# Reading a minibinder's interface with SixA, swap by swap

Target, the phosphohistidine phosphatase SixA from Planctomycetota: MRLLLIRHARAASSHHLPDAERPLTAEGRSEFERVARVVIDNGVTPGFIFYSPARRTTETASILAAVSGLPAHALDIAPWLALGSGCEEVLPRLAQLPSEVTALVGHEPIMSSLTSMLTGSGRLSFSPGTSACLEFDRKIEVGQGRLLWLLEPR

Starting design, a 66-residue minibinder: MIPEQARRTVASFEREFGSPAEVRVDDEGVVIIEVEDLLALSGEPRRRTIFLAPPGARRPPERFSL

Structure prediction before any mutation:
Amino acid sequence: MRLLLIRHARAASSHHLPDAERPLTAEGRSEFERVARVVIDNGVTPGFIFYSPARRTTETASILAAVSGLPAHALDIAPWLALGSGCEEVLPRLAQLPSEVTALVGHEPIMSSLTSMLTGSGRLSFSPGTSACLEFDRKIEVGQGRLLWLLEPR
Amino acid sequence: MIPEQARRTVASFEREFGSPAEVRVDDEGVVIIEVEDLLALSGEPRRRTIFLAPPGARRPPERFSL
């Protein structure tokens, strides 16, 4: 079983928009399209995507789904990935995942915190568009994940 | 010897970013693949990096602890 932990791609810095409405930049979108193709070429095609209820995470998830060839019903909005969520909110949701390869599209610090908690890694940092691939034998369990790779687009 | 997974990753990196990959292995056995992204929209090249953990490693390498 594999888990893809993804921080949304580069988003516009706009002081006149609410935070949740900030879109991806053209650069962020283009970068992530190519990052997503690398992810899939490494044999990690998601069968399902959960994403945070923000525009930047929604747009990032939509790009991943398009590159992966996923239908709309293979994506679901996940309030438990919203900005400000902690690992305590996320971990119970990982008990029953809908696919052998599941992607979570969210924010910092939750993406780095989850990676560290699941694998036992030290301090990590997810720049925008960063993807981590974790592997588990059967179940998603704290400290039992193997960090297979980390892709930094920056 | 470069692992087979690393060879596939190098090929996809070079294809998607448009330049030859630099490949090295550090003292922890982490494979580091870097390319200059010549297809970036900004007009300034950007470096993209993927770190591949050693096969069978349970403990994350120190390099992942930033």

The site has two main parts. A helical stretch of the target, from A26 to N42, faces the binder's first helix and a loop. Beside it, the target's strand from L147 to R154 pairs with the binder's third strand through backbone hydrogen bonds. Target loops carrying R10, G120, S121 and L124 border the site.

Every structure and every effect on binding here is an estimate from structure prediction, and none has been measured. Each trial makes one or more swaps in the template, meaning the best binder so far, and is compared with it.

## The strand pair and the neighboring helix

What happens with E16K/R48K/A53R, one swap in the binder's first helix and two in its third strand? The calculation strongly disfavors the set, and the starting design remains the template. There, E16 forms a salt bridge with the target's R37, R48 forms one with the target's E31, and A53 rests against the target's L148. The variant cannot be placed reliably, so its contacts are unknown. A lysine facing R37 could turn attraction into repulsion, but any of the swaps might be responsible.

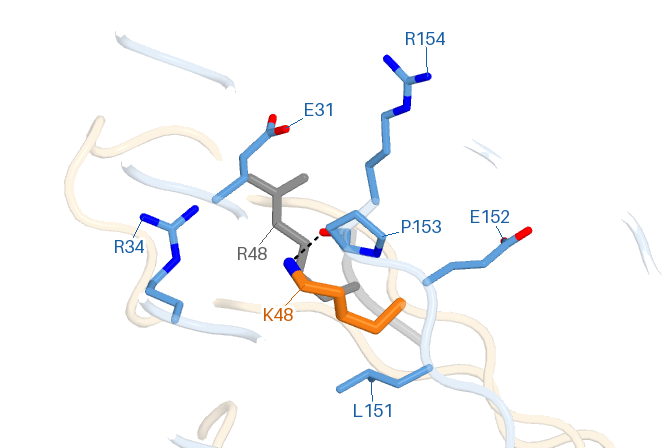
R48K near the target's E31, R34 and L151 to R154, with the old side chain in gray, the new one in orange and target residues in blue. In every panel, a dashed line is a polar contact in that particular model; some don't hold up in repeat predictions, and the text doesn't count them.

How does F13Y/F51I fare, again touching both helix and strand? It underperforms badly in silico. In the template, F13 lies against the target's V38 and L151, and F51 against its L150 and E152. The variant yields no trustworthy arrangement, leaving open whether the added hydroxyl or the lost ring matters more.

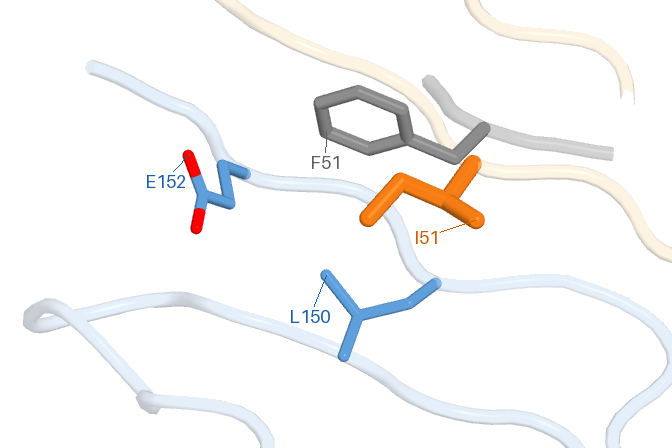
F51I beside the target's L150 and E152.

What about L39F in a loop together with I50M/A53F in the strand? This combination is predicted to stabilize the complex, and it becomes the template. F39 only grazes the target's R34, as the leucine did, and M50 keeps the isoleucine's partners, the target's W149 and L151. The clearest change is at 53: alanine reached only the target's L148, whereas phenylalanine spreads across L147 to L150 and keeps the backbone hydrogen bond. Covering more of this nonpolar strand plausibly outweighs a few contacts lost elsewhere, though the credit belongs to the set.

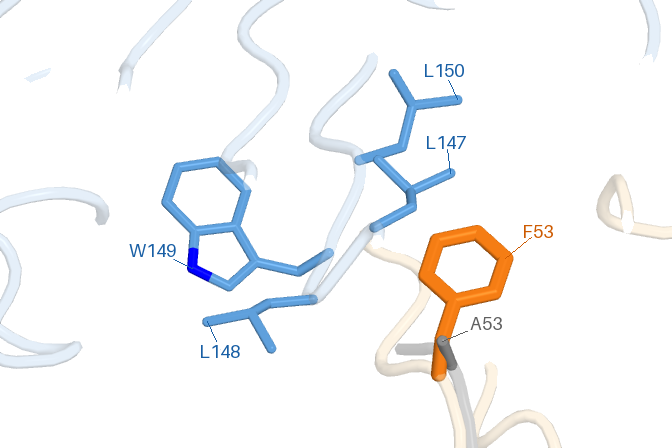
A53F with the target's L147, L148, W149 and L150.

## Along the target's helix

Does R15I/F17M/A40I suit the binder's helix and loop? The calculation disfavors it, so the template stays. R15 forms a salt bridge with the target's D41, which isoleucine cannot replace. M17 still meets the target's R34, as F17 does, and position 40 brushes the target's E27 and R34 with either side chain. The missing charge pair is one reasonable suspect.

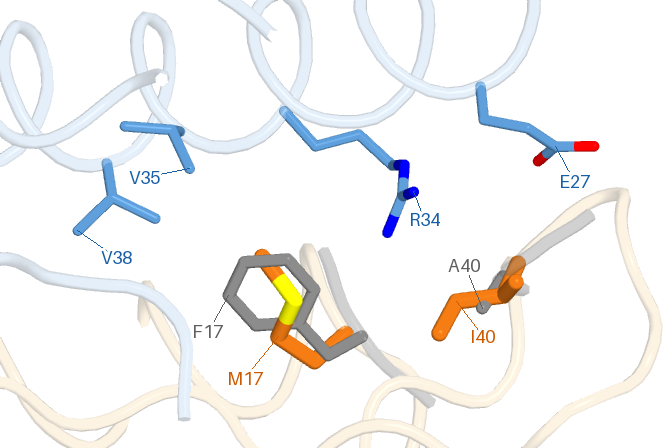
F17M and A40I near the target's E27, R34, V35 and V38.

Can those same regions take the more polar rings of F13H/F39Y? The pair is predicted to destabilize the complex severely. F13 covers the target's V38 and L151, while F39 has only a marginal contact with its R34. No dependable structure emerges for the variant. Histidine may be too polar for that greasy patch, although the tyrosine could also contribute.

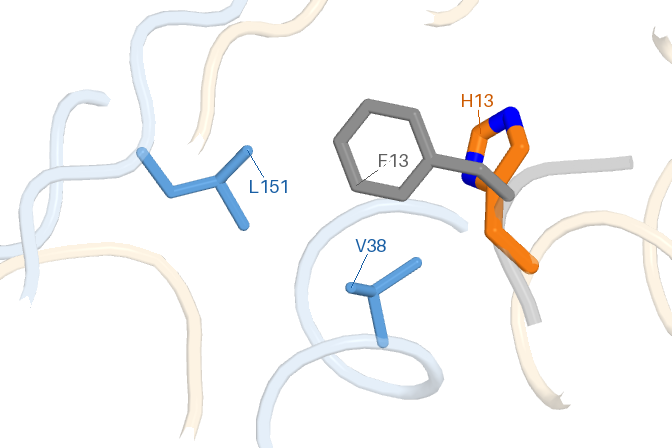
F13H, laid onto the earlier design's pose, beside the target's V38 and L151.

What follows from F13L, paired with E62D in the binder's tail? This variant outperforms the template in silico and takes its place. L13 keeps contact with the target's V38 but gives up L151, and position 62 has no lasting target contact before or after. Elsewhere, the binder's S12 gains a hydrogen bond to the target's D41, and its F39 settles against the target's R34. A smaller nonpolar side chain may let the helix seat better, but E62D cannot be ruled out.

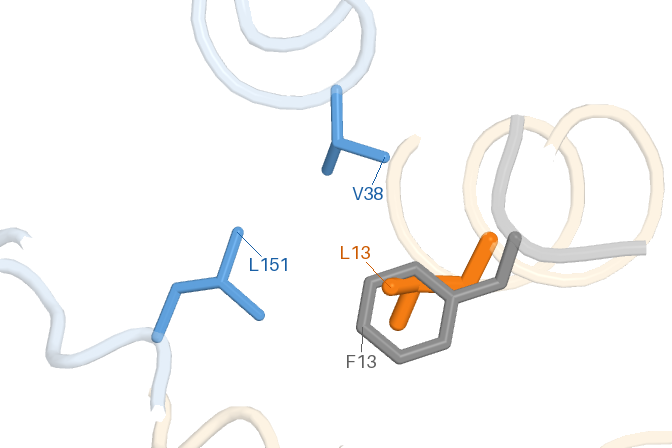
F13L with the target's V38 and L151.

## The strand and its flanking loops

How does the complex respond to S42R/F51L, in a loop and the third strand? It is predicted to be less stable, and neither swap is kept. The binder's S42 is in faint contact with the target's E27, and arginine finds no steady partner despite that nearby acid. L51 preserves the backbone hydrogen bond to the target's L150 but loses the phenylalanine's packing against it. The binder's F53 also loses L150, so thinner cover of this residue may be part of the cost.

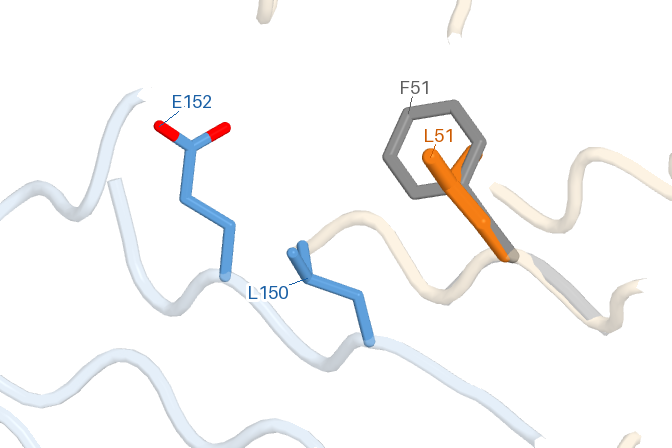
F51L next to the target's L150 and E152.

Does S65T, near the binder's C terminus, make a difference? The calculation is essentially indifferent, and the template keeps its serine. S65 has no consistent target contact here, and threonine merely skims the target's S125. An extra methyl group at this fringe seems to have little to act on.

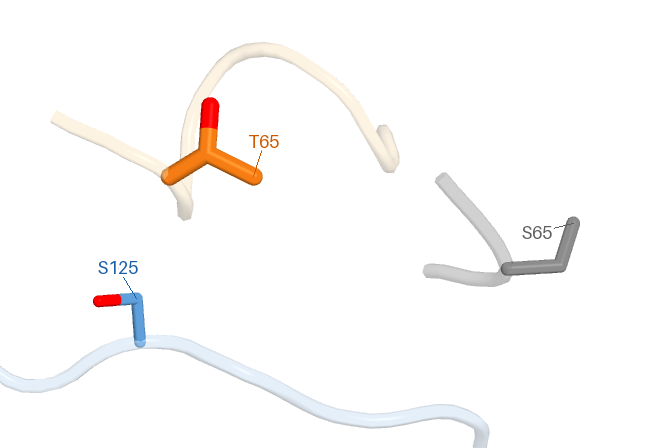
S65T near the target's S125, with the old binder laid onto the new pose.

What does R48L do on its own in the third strand? It is favored by the calculation and enters the template. The arginine made a salt bridge with the target's E31 and a hydrogen bond to the backbone of its P153, but also sat close to the target's positive R34. Leucine keeps only the packing against P153. Meanwhile the binder's F17 gains the target's V35, and its S12 shifts its hydrogen bond from the target's D41 to N42. Relief of repulsion and a better nonpolar fit may together be worth more than the polar bonds surrendered.

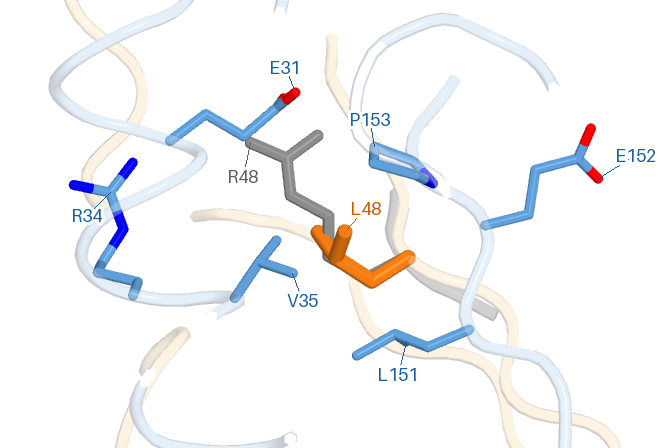
R48L among the target's E31, R34, V35, L151, E152 and P153.

Where does L41R/T49Q, in the loop and the strand, leave the design? It underperforms the template in silico. L41 lies across the target's A26, E27 and S30, whereas arginine keeps only E27, adding a salt bridge to it. Q49 retains the threonine's backbone bond with the target's E152 and gains a hydrogen bond and packing with its R154. Such exposed polar contacts compete with water and may not repay the leucine's lost coverage.

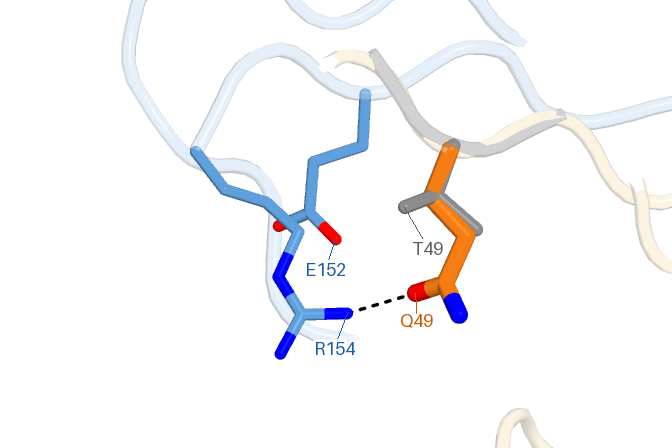
T49Q with the target's E152 and R154.

## Charged residues around the helical face

What comes of S12L in the helix and a charge reversal in the loop, R46E? The pair is disfavored by the calculation. L12 touches the target's D41 and N42 but cannot make the serine's hydrogen bond to N42. R46 pairs with the target's E31 while lying near its R10; glutamate inverts this, pairing with R10 and lying near E31. The binder's E44 also loses its own bridge to R10, so the reversal seems only to relocate the charge conflict.

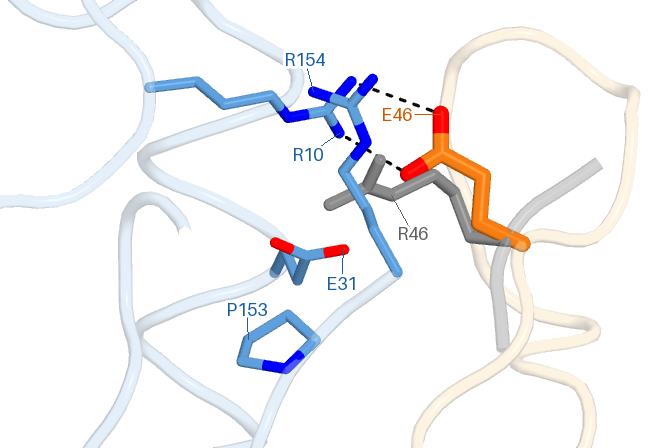
R46E amid the target's R10, E31, P153 and R154.

How about R15E/E16D in the helix, with L41S in the loop? These swaps are predicted to destabilize the complex. E15 loses the arginine's bridge to the target's D41. The shorter D16 still touches the target's V38, but drops the bridge to R37 and sits near the like-charged D41. S41 scarcely reaches the target's E27, where leucine covered A26 to S30. Each loss could contribute.

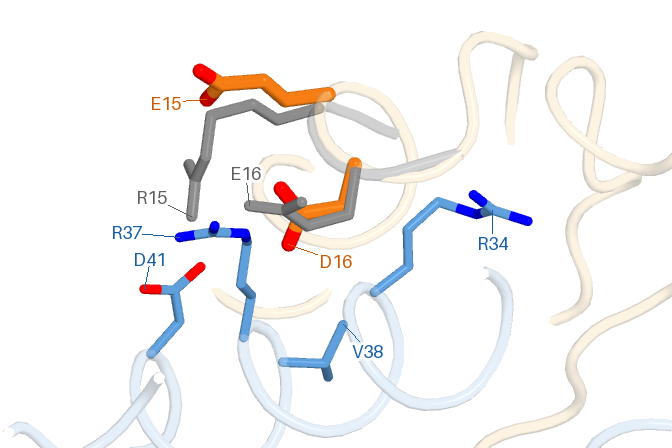
E16D and R15E facing the target's R34, R37, V38 and D41.

Is there room for Q5Y/L13N/L41D across the same helix and loop? In silico, the variant falls behind the template. Y5 loses the glutamine's fleeting contacts with the target's N42 and W149. N13 only brushes the target's V38 and L151, where leucine sat firmly against V38. D41 on the binder gives up the target's A26 and S30 and puts a negative charge beside its E27. Both leucine positions appear to prefer nonpolar side chains, though neither is tested alone here.

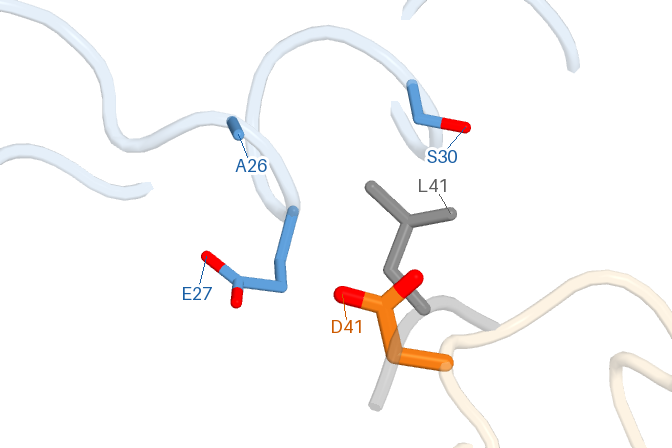
L41D near the target's A26, E27 and S30.

What if E16D comes with the strand swap F53L instead? The calculation disfavors this pairing too. D16 loses the target's R37 and V38 and again lies near its D41. L53 holds the backbone bond to the target's L148, but its side chain meets only L147, where the ring also covered L148 and W149. Reach may matter at both positions, even when charge or greasiness is conserved.

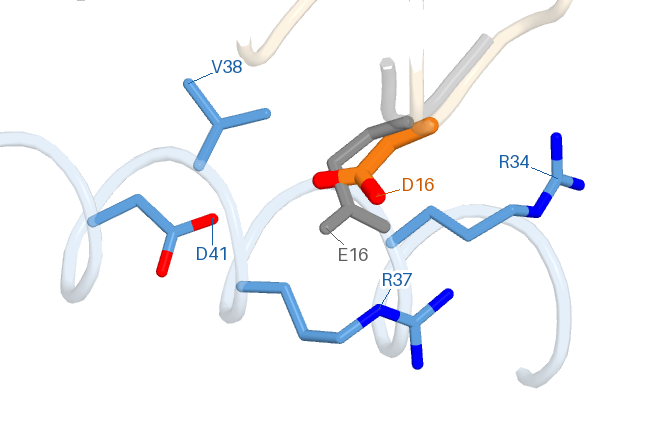
E16D with the target's R34, R37, V38 and D41.

How do the uncharged replacements E16Y/F17M/R46Y fare in the helix and loop? They underperform by a wide margin in silico. Y16 lies against the target's R37, V38 and D41, and Y46 against its E31, but the salt bridges of E16 and R46 are gone. M17 keeps the target's R34 and loses V35, and the binder's D37 loses its bridge to R34. Added packing apparently cannot substitute for this network of charges.

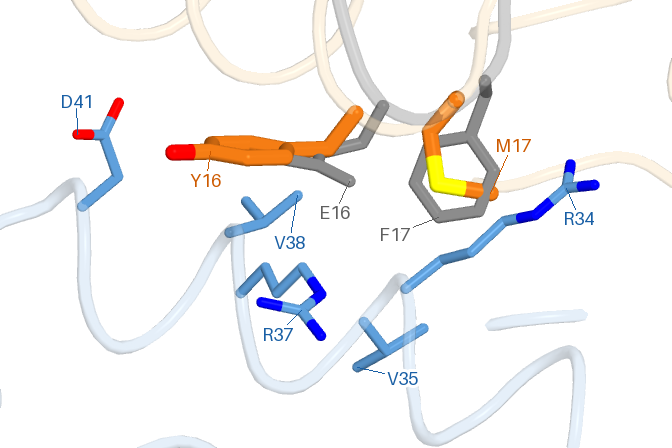
E16Y and F17M along the target's R34, V35, R37, V38 and D41.

## The second strand and the helix contacts

What is the effect of E34G in the binder's second strand? Predicted stability is about the same, so the template is unchanged. Neither glutamate nor glycine makes a persistent target contact, which fits a position outside the working interface.

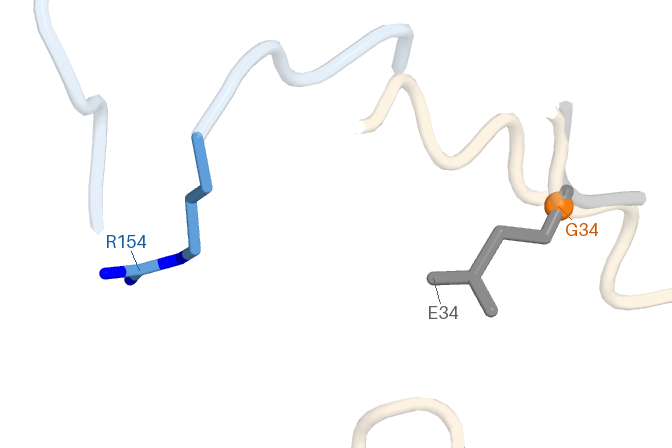
E34G shown with the target's R154.

What happens with E16N in the helix and D37E/R46N in the loops? A large destabilization of the complex is predicted. N16 keeps the target's V38 and hydrogen-bonds to its D41, but loses the bridge to R37. E37 preserves the aspartate's bridge to the target's R34. N46 makes only glancing contact with the target's R10, E31 and R154, forfeiting the arginine's bridge to E31. Again, a large drop accompanies the loss of charge at both 16 and 46.

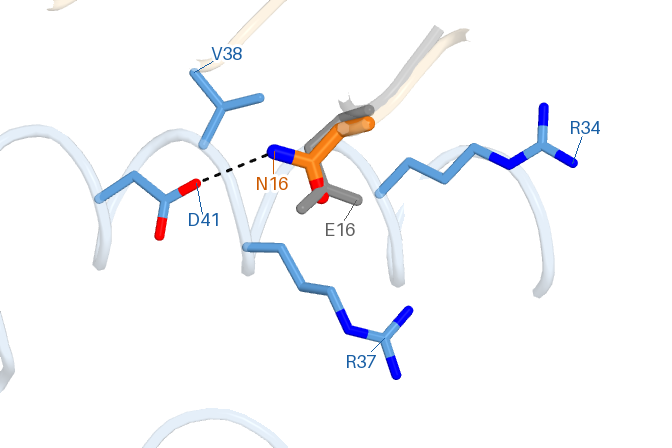
E16N beside the target's R34, R37, V38 and D41.

And what does L13Y do alone in the helix? The calculation strongly disfavors it. Tyrosine touches the target's L151 as well as V38, while the binder's S12 trades the target's N42 for D41 and its E44 loses the target's R10. These shifts hardly explain so large a drop. Since phenylalanine is tolerated here in earlier templates, a hydroxyl pushed into a nonpolar patch is a plausible cause.

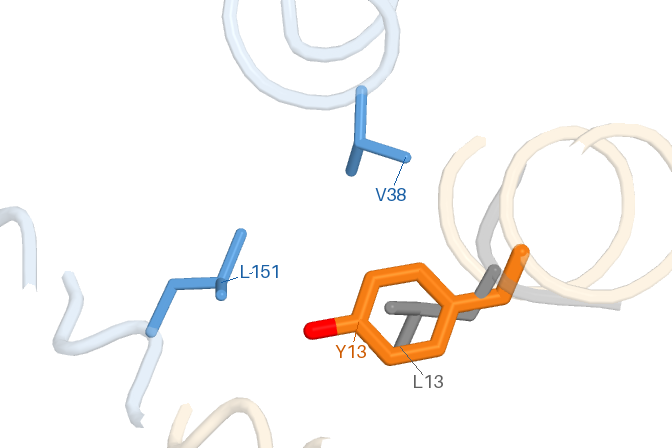
L13Y against the target's V38 and L151.

## What this surface asks of a binder

The best design overall carries F13L/L39F/R48L/I50M/A53F/E62D. It far outperforms the starting design in silico, and its interface is predicted with confidence.

Its sequence: MIPEQARRTVASLEREFGSPAEVRVDDEGVVIIEVEDLFALSGEPRRLTMFLFPPGARRPPDRFSL

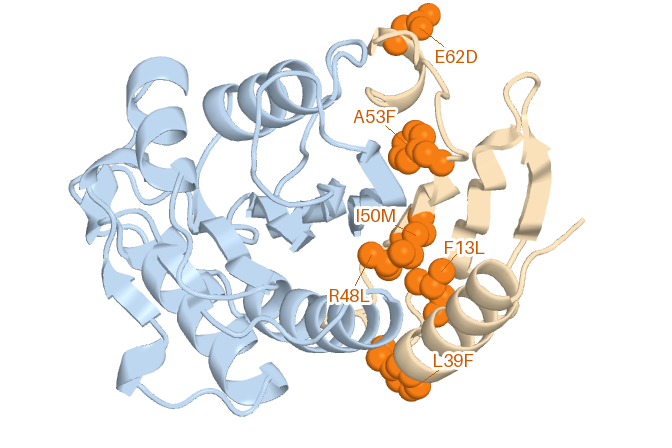
The whole final complex, with the target in pale blue, the binder in pale orange and side chains that differ from the start as orange spheres.

The predictions favor a binder strand that pairs with the target's L148 to R154 and covers that stretch with nonpolar side chains. Leucine at binder position 48 meets the target's P153, M50 and L52 meet its W149, and phenylalanines at 51 and 53 cover its L147 to L150. Leucine over arginine at 48 is the one gain shown by a single swap.

Along the target's helix, the predictions favor a compact nonpolar residue at binder position 13 against V38, phenylalanine at 17 against R34 and V35, and leucine at 41 across A26, E27 and S30. Polar partners surround these: the binder's S12 with the target's N42, and likewise R15 with D41, E16 with R37, D37 with R34, E44 with R10 and R46 with E31. Most of this evidence comes from combined swaps, so individual shares are uncertain.

The predictions argue against tyrosine at binder position 13 and, more tentatively, against other polar residues at 13 or 41, smaller side chains at 51 or 53, and shortening, neutralizing or reversing the charged residues at 15, 16 and 46. The swaps tried at 34 and 65 make little predicted difference.